The target is an aminoglycoside phosphotransferase (APT) family kinase protein from Streptosporangium album.

Target sequence: MSGVPWENAALSAEQRLAVAADLGRQVRRVHALRPSGIVTDAGWPPPNVAAAAERSSLPPHLVEQVDDYLARLEPFDRVFVHGDLTGRHAFVENGRLTGIIDWGDAIVTDRHYELCQLHRAAFRCDKALLRVFLDACDWPVGKDFPRQALGLALHRQARGLAQHHTMDVFEPVAAVLPLHDIATLDELATELFAV

Starting nanobody, numbered sequentially: QVQLQESGGGSVQAGGSLRLSCVASGSNFSSMLVDWYRQAPGKQRELVAGIFGPRTTYYGDFVKGRFTISRDNAKNTVYLQMDSLKPEDTAVYYCAAIDLSLFDPPEEYWGHGTQVTVSS

Folding the sequences together gives this model.
Amino acid sequence: MSGVPWENAALSAEQRLAVAADLGRQVRRVHALRPSGIVTDAGWPPPNVAAAAERSSLPPHLVEQVDDYLARLEPFDRVFVHGDLTGRHAFVENGRLTGIIDWGDAIVTDRHYELCQLHRAAFRCDKALLRVFLDACDWPVGKDFPRQALGLALHRQARGLAQHHTMDVFEPVAAVLPLHDIATLDELATELFAV
Amino acid sequence: QVQLQESGGGSVQAGGSLRLSCVASGSNFSSMLVDWYRQAPGKQRELVAGIFGPRTTYYGDFVKGRFTISRDNAKNTVYLQMDSLKPEDTAVYYCAAIDLSLFDPPEEYWGHGTQVTVSS
């Protein structure tokens, strides 16, 4: 793989925007491939999403809202998702994306599953990068987008915990948002994902 | 460039089994979306099975649990285990792959095909 991981590339602000756009174009192409036939993935969706949220940096008053929140999600779409687009897994050279590695968390599910690791770990919750990425994806951002994105982040927490004995997708979020002061999961979804 | 080599085809009687192999070379195998297709004479090519990532699999409706796709990343190989074979499974079976690491447009790589013949 040519280049270096994003997290080691020392990119300028302008270069981070360019790579976010490159990622968006590539993710658009992957999602467009769409599976055919009858899809099987053992353990999806994970059970006990609320219990998995208790094992995260979400405060208890948000954790208690998880079951009602999940009941309001749109039905899951079905696309090929990388599922772990972190700063370690996107390679860059000369300020441009050169490749994506480590498909070990890849899954067929709702496209919003893509966003948790990307936004929290690659973008470090920078919404300017998220906006550029979504624009480059031609992502149909509607009023339900933040709700769906947080819903799939909750599923990512549960899947990650089931596959590993530890997982906290909200630990980086707690570093940038005052989670104890956020009253509802809908408010969190807006603060974290609304562009 | 990616090269795909199928093997394991042959002739069997109805109810028999075959295991097809597709060996990939020249690329990062773990970043590949890999499918098996088949084409019988006078018919269009159709999806048999595919594998994405470590455990997501998908199958054409006609498979009905008779075939199992799997992968061995250490050997750069995808397998198609075909059980309970029927005469209508007679076809040339093709391995196909897309390297997901980076593409514009996607490049599809195809093997040469392996013949499967199931007699009554």
């Amino acid at each position: 793989m040519s280049g270096v991981p994003w997290e080691n590339a020392a990119l300028s602000a302008e270069q981070r925007l360019a790579v976010a756009a490159d990622l968006g174009r590539q993710v658009r192409r992957v999602h467009a491939l769409r599976p055919s036939g009858i899809v099987t993935d053992a353990g999806w969706p994970p059970p006990n999403v609320a219990a998995a949220a208790e094992r995260s940096s979400l405060p208890p008053h948000l954790v208690e809202q998880v079951d009602d929140y999940l009941a309001r999600l749109e039905p899951f779409d079905r696309v090929f998702v990388h599922g772990d687009l972190t700063g370690r897994h996107a390679f860059v050279e000369n300020g441009r994306l050169t490749g994506i590695i480590d498909w070990g968390d890849a899954i067929v599910t709702d496209r919003h599953y893509e966003l948790c690791q990307l936004h929290r770990a690659a973008f470090r919750c920078d919404k300017a990068l998220l906006r550029v990425f979504l624009d480059a994806c031609d992502w149909p951002v509607g009023k339900d987008f933040p709700r769906q994105a947080l819903g799939l982040a909750l599923h990512r927490q549960a899947r990650g915990l089931a596959q590993h004995h530890t997982m906290d997708v909200f630990e980086p979020v707690a570093a940038v948002l005052p989670l104890h002061d956020i009253a509802t999961l809908d408010e969190l979804a807006t603060e974290l994902f609304a562009v | 460039q990616v090269q795909l080599q199928e093997s394991g085809g042959g002739s069997v009687q109805a109810g028999g089994s075959l295991r097809l192999s597709c060996v990939a070379s020249g690329s990062n195998f773990s970043s590949m979306l890999v499918d098996w297709y088949r084409q019988a004479p006078g018919k269009q090519r159709e999806l048999v099975a595919g594998i994405f990532g470590p455990r997501t699999t998908y199958y054409g409706d006609f498979v009905k649990g008779r075939f199992t796709i799997s992968r061995d990343n250490a050997k750069n190989t995808v397998y198609l285990q075909m059980d309970s074979l029927k005469p209508e499974d007679t076809a040339v079976y093709y391995c196909a792959a897309i390297d997901l690491s980076l593409f514009d447009p996607p490049e599809e790589y195809w093997g040469h095909g392996t013949q499967v013949t199931v007699s009554s």

All structures and binding outcomes described here come from computation rather than measurement.

## Variant 1: G53M and L102T

With G53M in CDR2 and L102T in CDR3, the modelled interaction gets much weaker than in the starting design, the first reference. Met53 packs against target Trp103, but binder Ser31 and Pro54 lose their contacts nearby, suggesting crowding. Thr102 keeps only a backbone hydrogen bond to target Gln26, giving up leucine's packing against Gln26, Leu97 and Thr98.

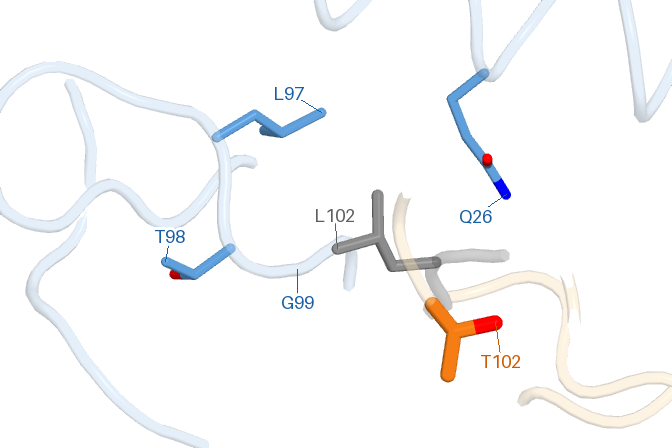
L102T beside target Gln26, Leu97, Thr98 and Gly99, with the old side chain gray, the new one orange and target residues blue. These views use one predicted model apiece and draw its polar contacts as dashes; the discussion ignores those that don't recur across predictions.

## Variant 2: T57Y and L102T

Pairing T57Y in CDR2 with L102T is predicted to be damaging. Tyr57 preserves the main-chain hydrogen bond with target Thr40 and adds nothing to it. Thr102 again sheds leucine's packing, and binder Ser101 loses its backbone bond with target Ile100, so the loss plausibly lies in CDR3.

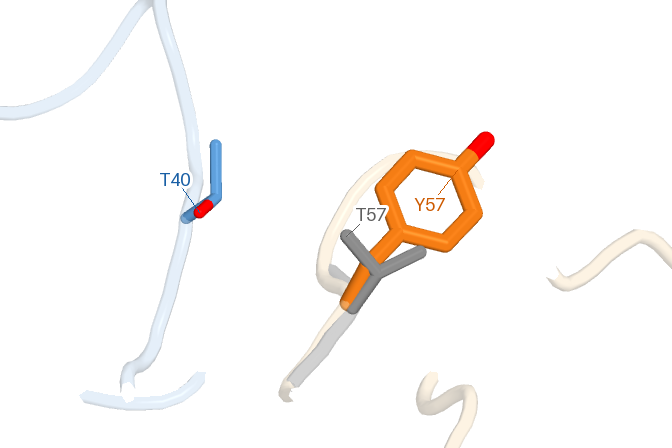
T57Y and target Thr40.

## Variant 3: T57N and F103E

The variant carrying T57N and the CDR3 replacement F103E comes out behind in the prediction. Asn57 remains bonded to target Thr40. Phe103 had packed against target Gln26, Arg29 and Val30, whereas glutamate hardly reaches the surface. Trading a hydrophobic ring for a charge that finds no partner is the likelier cost.

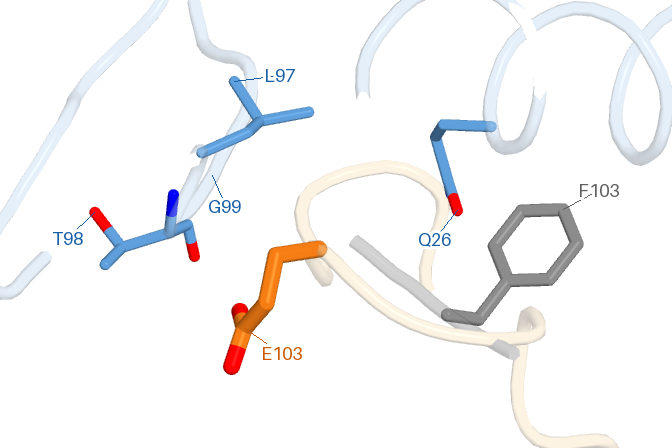
F103E near target Gln26, Leu97, Thr98 and Gly99, with the old binder laid onto the new pose.

## Variant 4: S101A and D104G

Two CDR3 replacements, S101A and D104G, make the modelled interaction stronger. Ala101 keeps the backbone bond with target Ile100. Binder Gly104 gives up aspartate's salt bridge with target Arg29 and bonds to Gln26 through its main chain. Binder Leu102 now reaches target Met1, while Phe103 packs against target Thr98 and pairs with its backbone. Glycine's flexibility may let the loop settle better, although neither replacement is tested alone. Both are carried into the new reference.

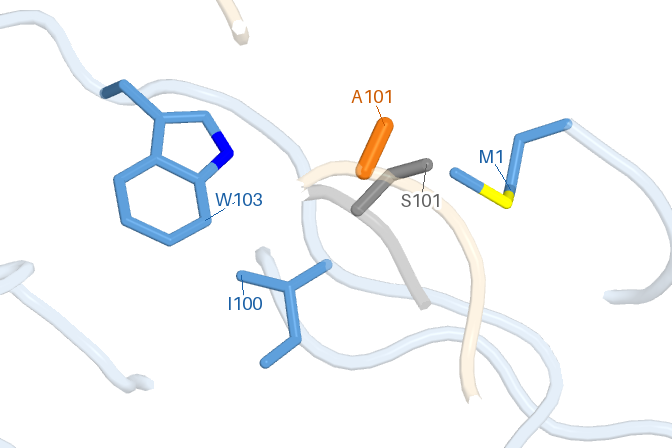
S101A with target Met1, Ile100 and Trp103.

## Variant 5: L33I and I98P

L33I in CDR1, together with I98P in CDR3, is predicted to be severely damaging. Binder Ile33 retains target Phe80 and adds Trp103, but Pro98 only grazes target Leu33, against which isoleucine had packed. Binder residues 100 to 102 also lose contacts. Proline restricts the backbone and cannot donate a hydrogen bond, so it may distort the loop from its base.

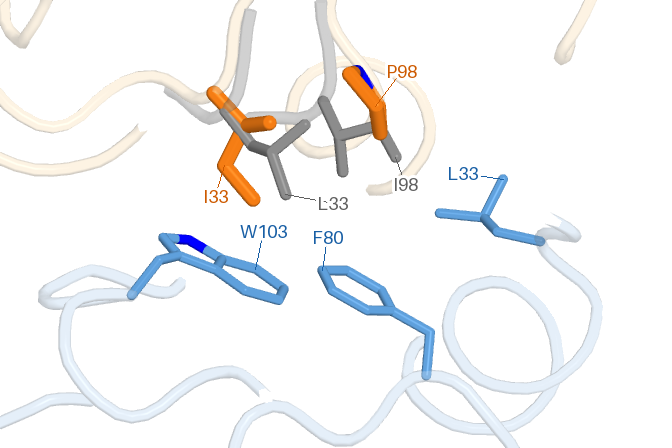
L33I and I98P near target Leu33, Phe80 and Trp103, with the old binder laid onto the new pose.

## Variant 6: Y58W and G104N

Y58W in CDR2 and G104N in CDR3 leave the design far behind in the prediction. Trp58 keeps tyrosine's packing against target Val39 and Phe80 and adds Ser36. Asn104 makes no lasting contact, and the recently gained Leu102 contact with target Met1 and Phe103 bond with target Thr98 disappear. This suggests that the loop's arrangement depends on glycine, though the larger ring at 58 may also contribute.

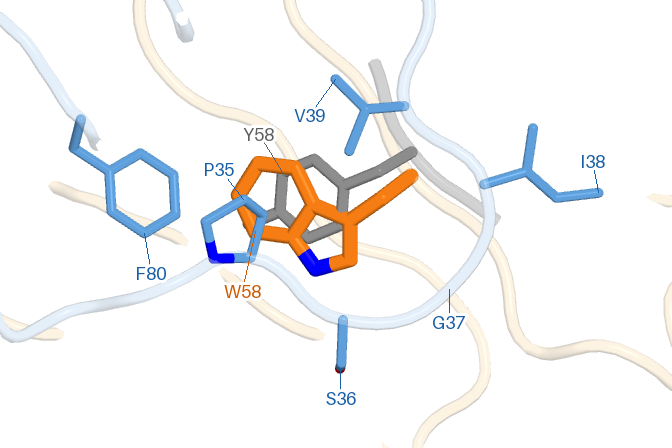
Y58W among target Pro35, Ser36, Val39 and Phe80.

## Variant 7: F52I and L102I

The combination of F52I in CDR2 and L102I is predicted to be tolerated. Ile52 holds target Phe80 and Ala106 but loses the ring's contacts with Val81, Trp103 and Ile107. Ile102 reproduces leucine's contacts with target Met1 and Gln26. Aliphatic side chains appear adequate at both sites, perhaps helped by new contacts from binder Thr56 and Thr57. The reference is unchanged.

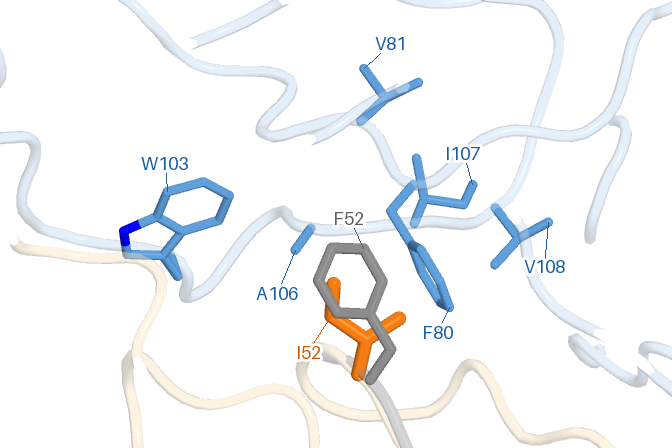
F52I with target Phe80, Val81, Trp103, Ala106 and Ile107.

## Variant 8: P54R and Y58R

With P54R and Y58R, both in CDR2, the design comes out ahead in the prediction. Arg54 keeps proline's packing against target Gly104, adds a main-chain hydrogen bond to it, and forms a salt bridge with target Asp105. Unlike proline, arginine offers both a backbone NH and a positive charge. Arg58 still lies against target Val39 and Phe80, probably through its aliphatic stem, while also reaching Pro35 and bonding to the Ser36 backbone. Their separate contributions are unknown, and both join the reference.

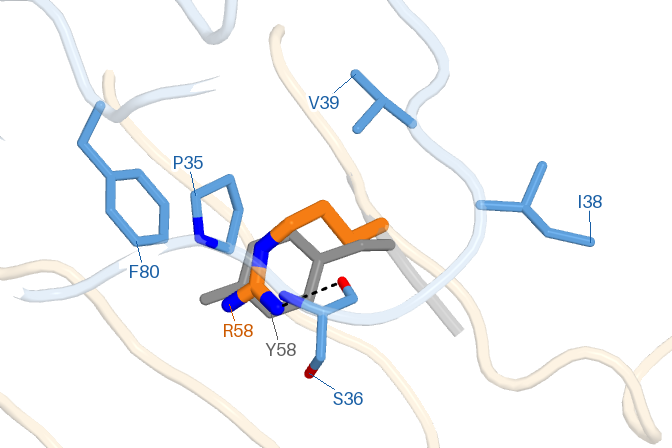
Y58R with target Pro35, Ser36, Ile38, Val39 and Phe80.

## Variant 9: F52I and G53Q

When F52I accompanies G53Q, the modelled interaction becomes far weaker. Ile52 touches only target Trp103 and Ala106. Gln53 reaches target Asp102, but binder Arg54 loses its packing and backbone bond with target Gly104. Since F52I was tolerated in variant 7, the side chain added at 53 is the more probable cause.

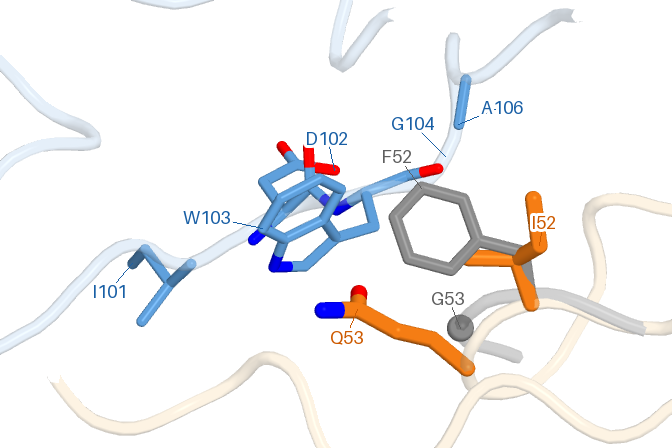
F52I and G53Q near target Asp102, Trp103, Gly104 and Ala106, with the old binder laid onto the new pose.

## Variant 10: L102S and G104E

The CDR3 pair L102S and G104E is predicted to be highly damaging. Ser102 retains the backbone bond to target Gln26 but no longer packs against Met1. Glu104 loses glycine's bond to Gln26 and merely brushes target Arg29, despite their opposite charges. Binder Ala101 also releases target Ile100. Lost hydrophobic bulk and lost flexibility could each unsettle the loop.

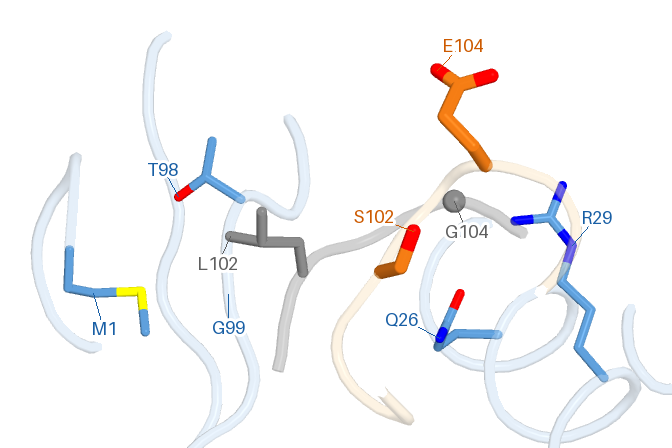
L102S and G104E with target Met1, Gln26, Arg29, Thr98 and Gly99.

## Variant 11: F103V and P105E

F103V and P105E, both in CDR3, leave the modelled interaction essentially unchanged. Val103 packs against target Leu97, Thr98 and Gly99, losing Asp22, Gln26 and the backbone bond with Thr98. Glu105 forms a salt bridge with target Arg29, which proline scarcely touched. The gain may offset the loss, or both may be small. Neither replacement is kept.

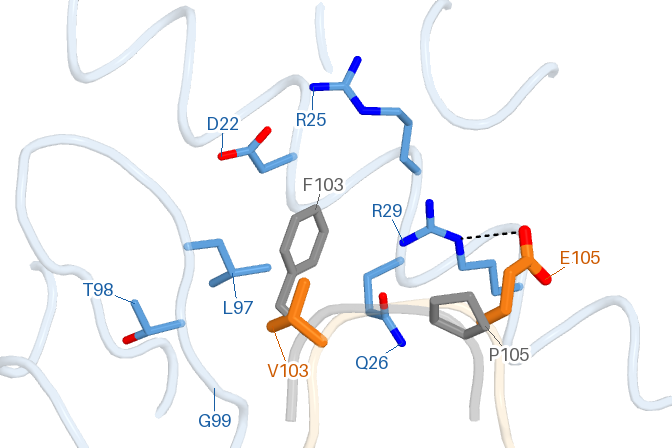
F103V and P105E with target Asp22, Gln26, Arg29, Leu97 and Thr98.

## Variant 12: L100N and P106Q

Introducing L100N and P106Q into CDR3 makes the modelled interaction weaker. Asn100 still meets target Trp103 and Gln106 still meets target Arg29, so the contacts do not explain the decline. Polar amides may simply cover these surfaces less favorably than leucine and proline.

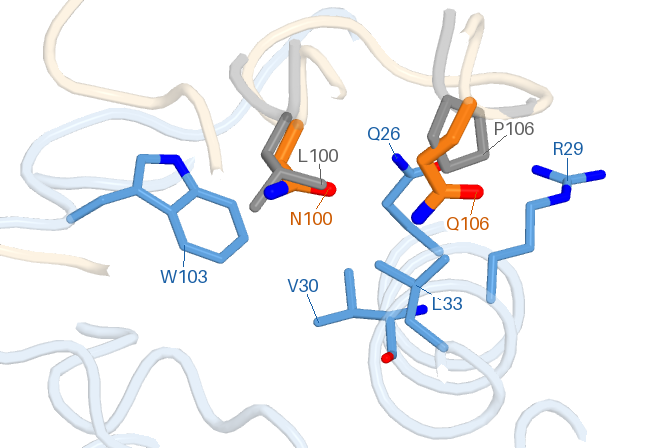
L100N and P106Q near target Gln26, Arg29, Val30, Leu33 and Trp103.

## Variant 13: G53V and T56Y

The CDR2 replacements G53V and T56Y come out well behind in the prediction. Tyr56 keeps a hydrogen bond to target Asp41 and packs more widely, but loses threonine's bond to the target Ala106 backbone. Val53 presses against target Gly104, from which binder Arg54 loses its backbone bond, while Phe52 leaves target Val81 and Ile107. Again, a side chain at 53 appears to displace its neighbors.

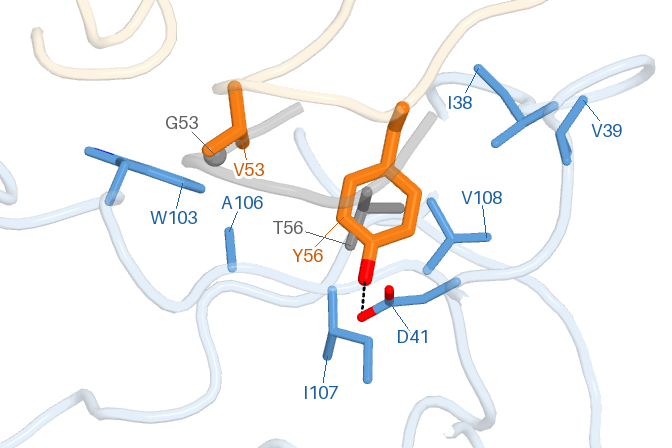
T56Y and G53V with target Ile38, Asp41, Trp103, Ala106, Ile107 and Val108.

## Variant 14: S31N and P106L

S31N in CDR1 and P106L in CDR3 are together predicted to be tolerated. Asn31 rests against target Trp103 as serine did. Leu106 extends proline's packing from target Arg29 to Val30 and Leu33, but this wider hydrophobic contact brings no net gain, and the reference stands.

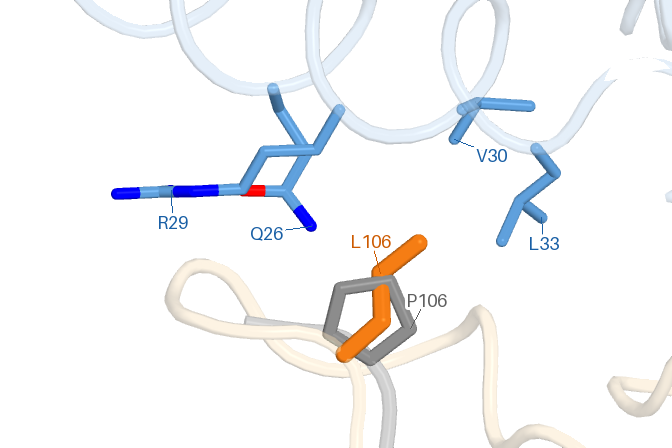
P106L with target Gln26, Arg29, Val30 and Leu33.

## Variant 15: P105E and P106L

Combining P105E with P106L leaves the design level with the reference in the prediction. Glu105 forms its salt bridge with target Arg29, and Leu106 again covers Arg29, Val30 and Leu33. Removing two prolines may cost enough loop rigidity to cancel these additions. Neither is retained.

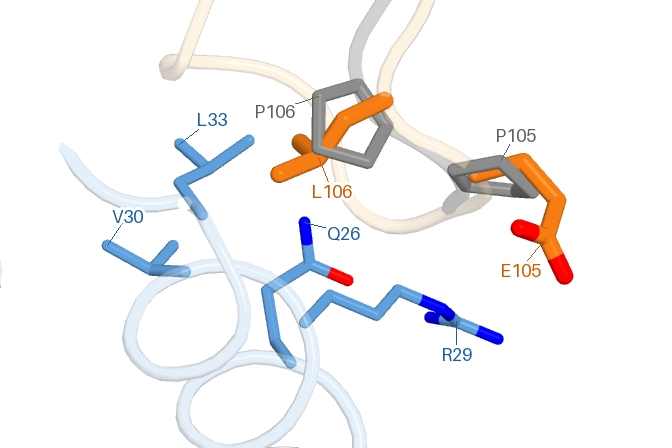
P106L and P105E beside target Gln26, Arg29, Val30 and Leu33.

## Variant 16: S30N and P106L

With S30N in CDR1 and P106L, the modelled interaction stays about the same. Like serine, Asn30 only skims target Trp103. Leu106 makes the same wider contacts, again without predicted benefit, so the reference remains.

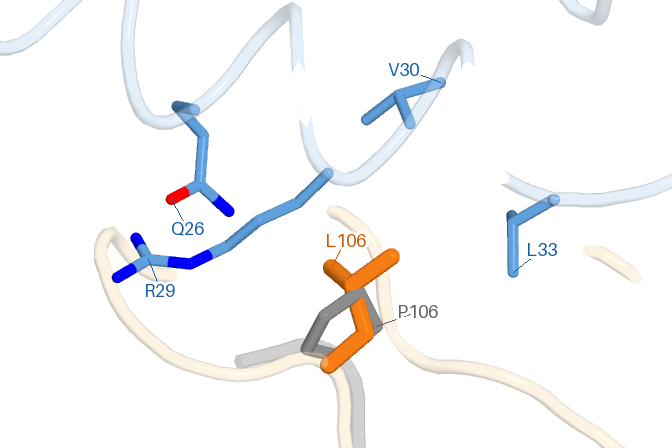
P106L against target Gln26, Arg29, Val30 and Leu33.

## The resulting design and the target's preferences

The best design is variant 8, which carries P54R, Y58R, S101A and D104G. It comes out ahead of the starting nanobody in the prediction, with a confidently modelled interface.

Final sequence: QVQLQESGGGSVQAGGSLRLSCVASGSNFSSMLVDWYRQAPGKQRELVAGIFGRRTTRYGDFVKGRFTISRDNAKNTVYLQMDSLKPEDTAVYYCAAIDLALFGPPEEYWGHGTQVTVSS

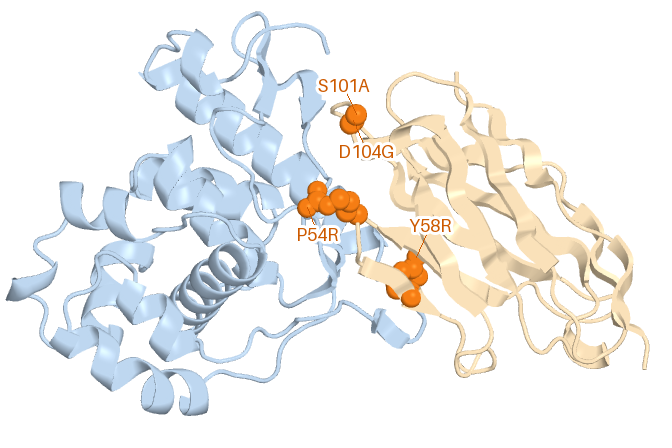
The whole final complex, with the target pale blue, the binder pale orange and side chains that differ from the start as orange spheres.

Because replacements came in pairs, preferences at single positions remain inferences. In CDR2, the predictions favor a hydrophobic residue at 52 against target Phe80 and Ala106, glycine at 53, and arginines at 54 and 58, facing target Asp105 and the surface around Ser36 and Val39. Binder Thr56 bonds to target Asp41 and Ala106, while the backbones of 57 and 59 pair with target Thr40 and Ile38.

In CDR3, they favor nonpolar residues: isoleucine at 98 against target Leu33, leucine at 100 against Trp103, leucine or isoleucine at 102 beside Met1, and phenylalanine or valine at 103 over Leu97 and Thr98. Alanine at 101 and glycine at 104 suit a loop that bonds through its backbone to target Ile100, Thr98 and Gln26.

The predictions disfavor variants that add a side chain at binder 53 or restore one at 104, place proline at 98, or put polar residues at 100, 102 or 103. Salt bridges to target Arg29 and extra packing from binder position 106 offer no predicted advantage.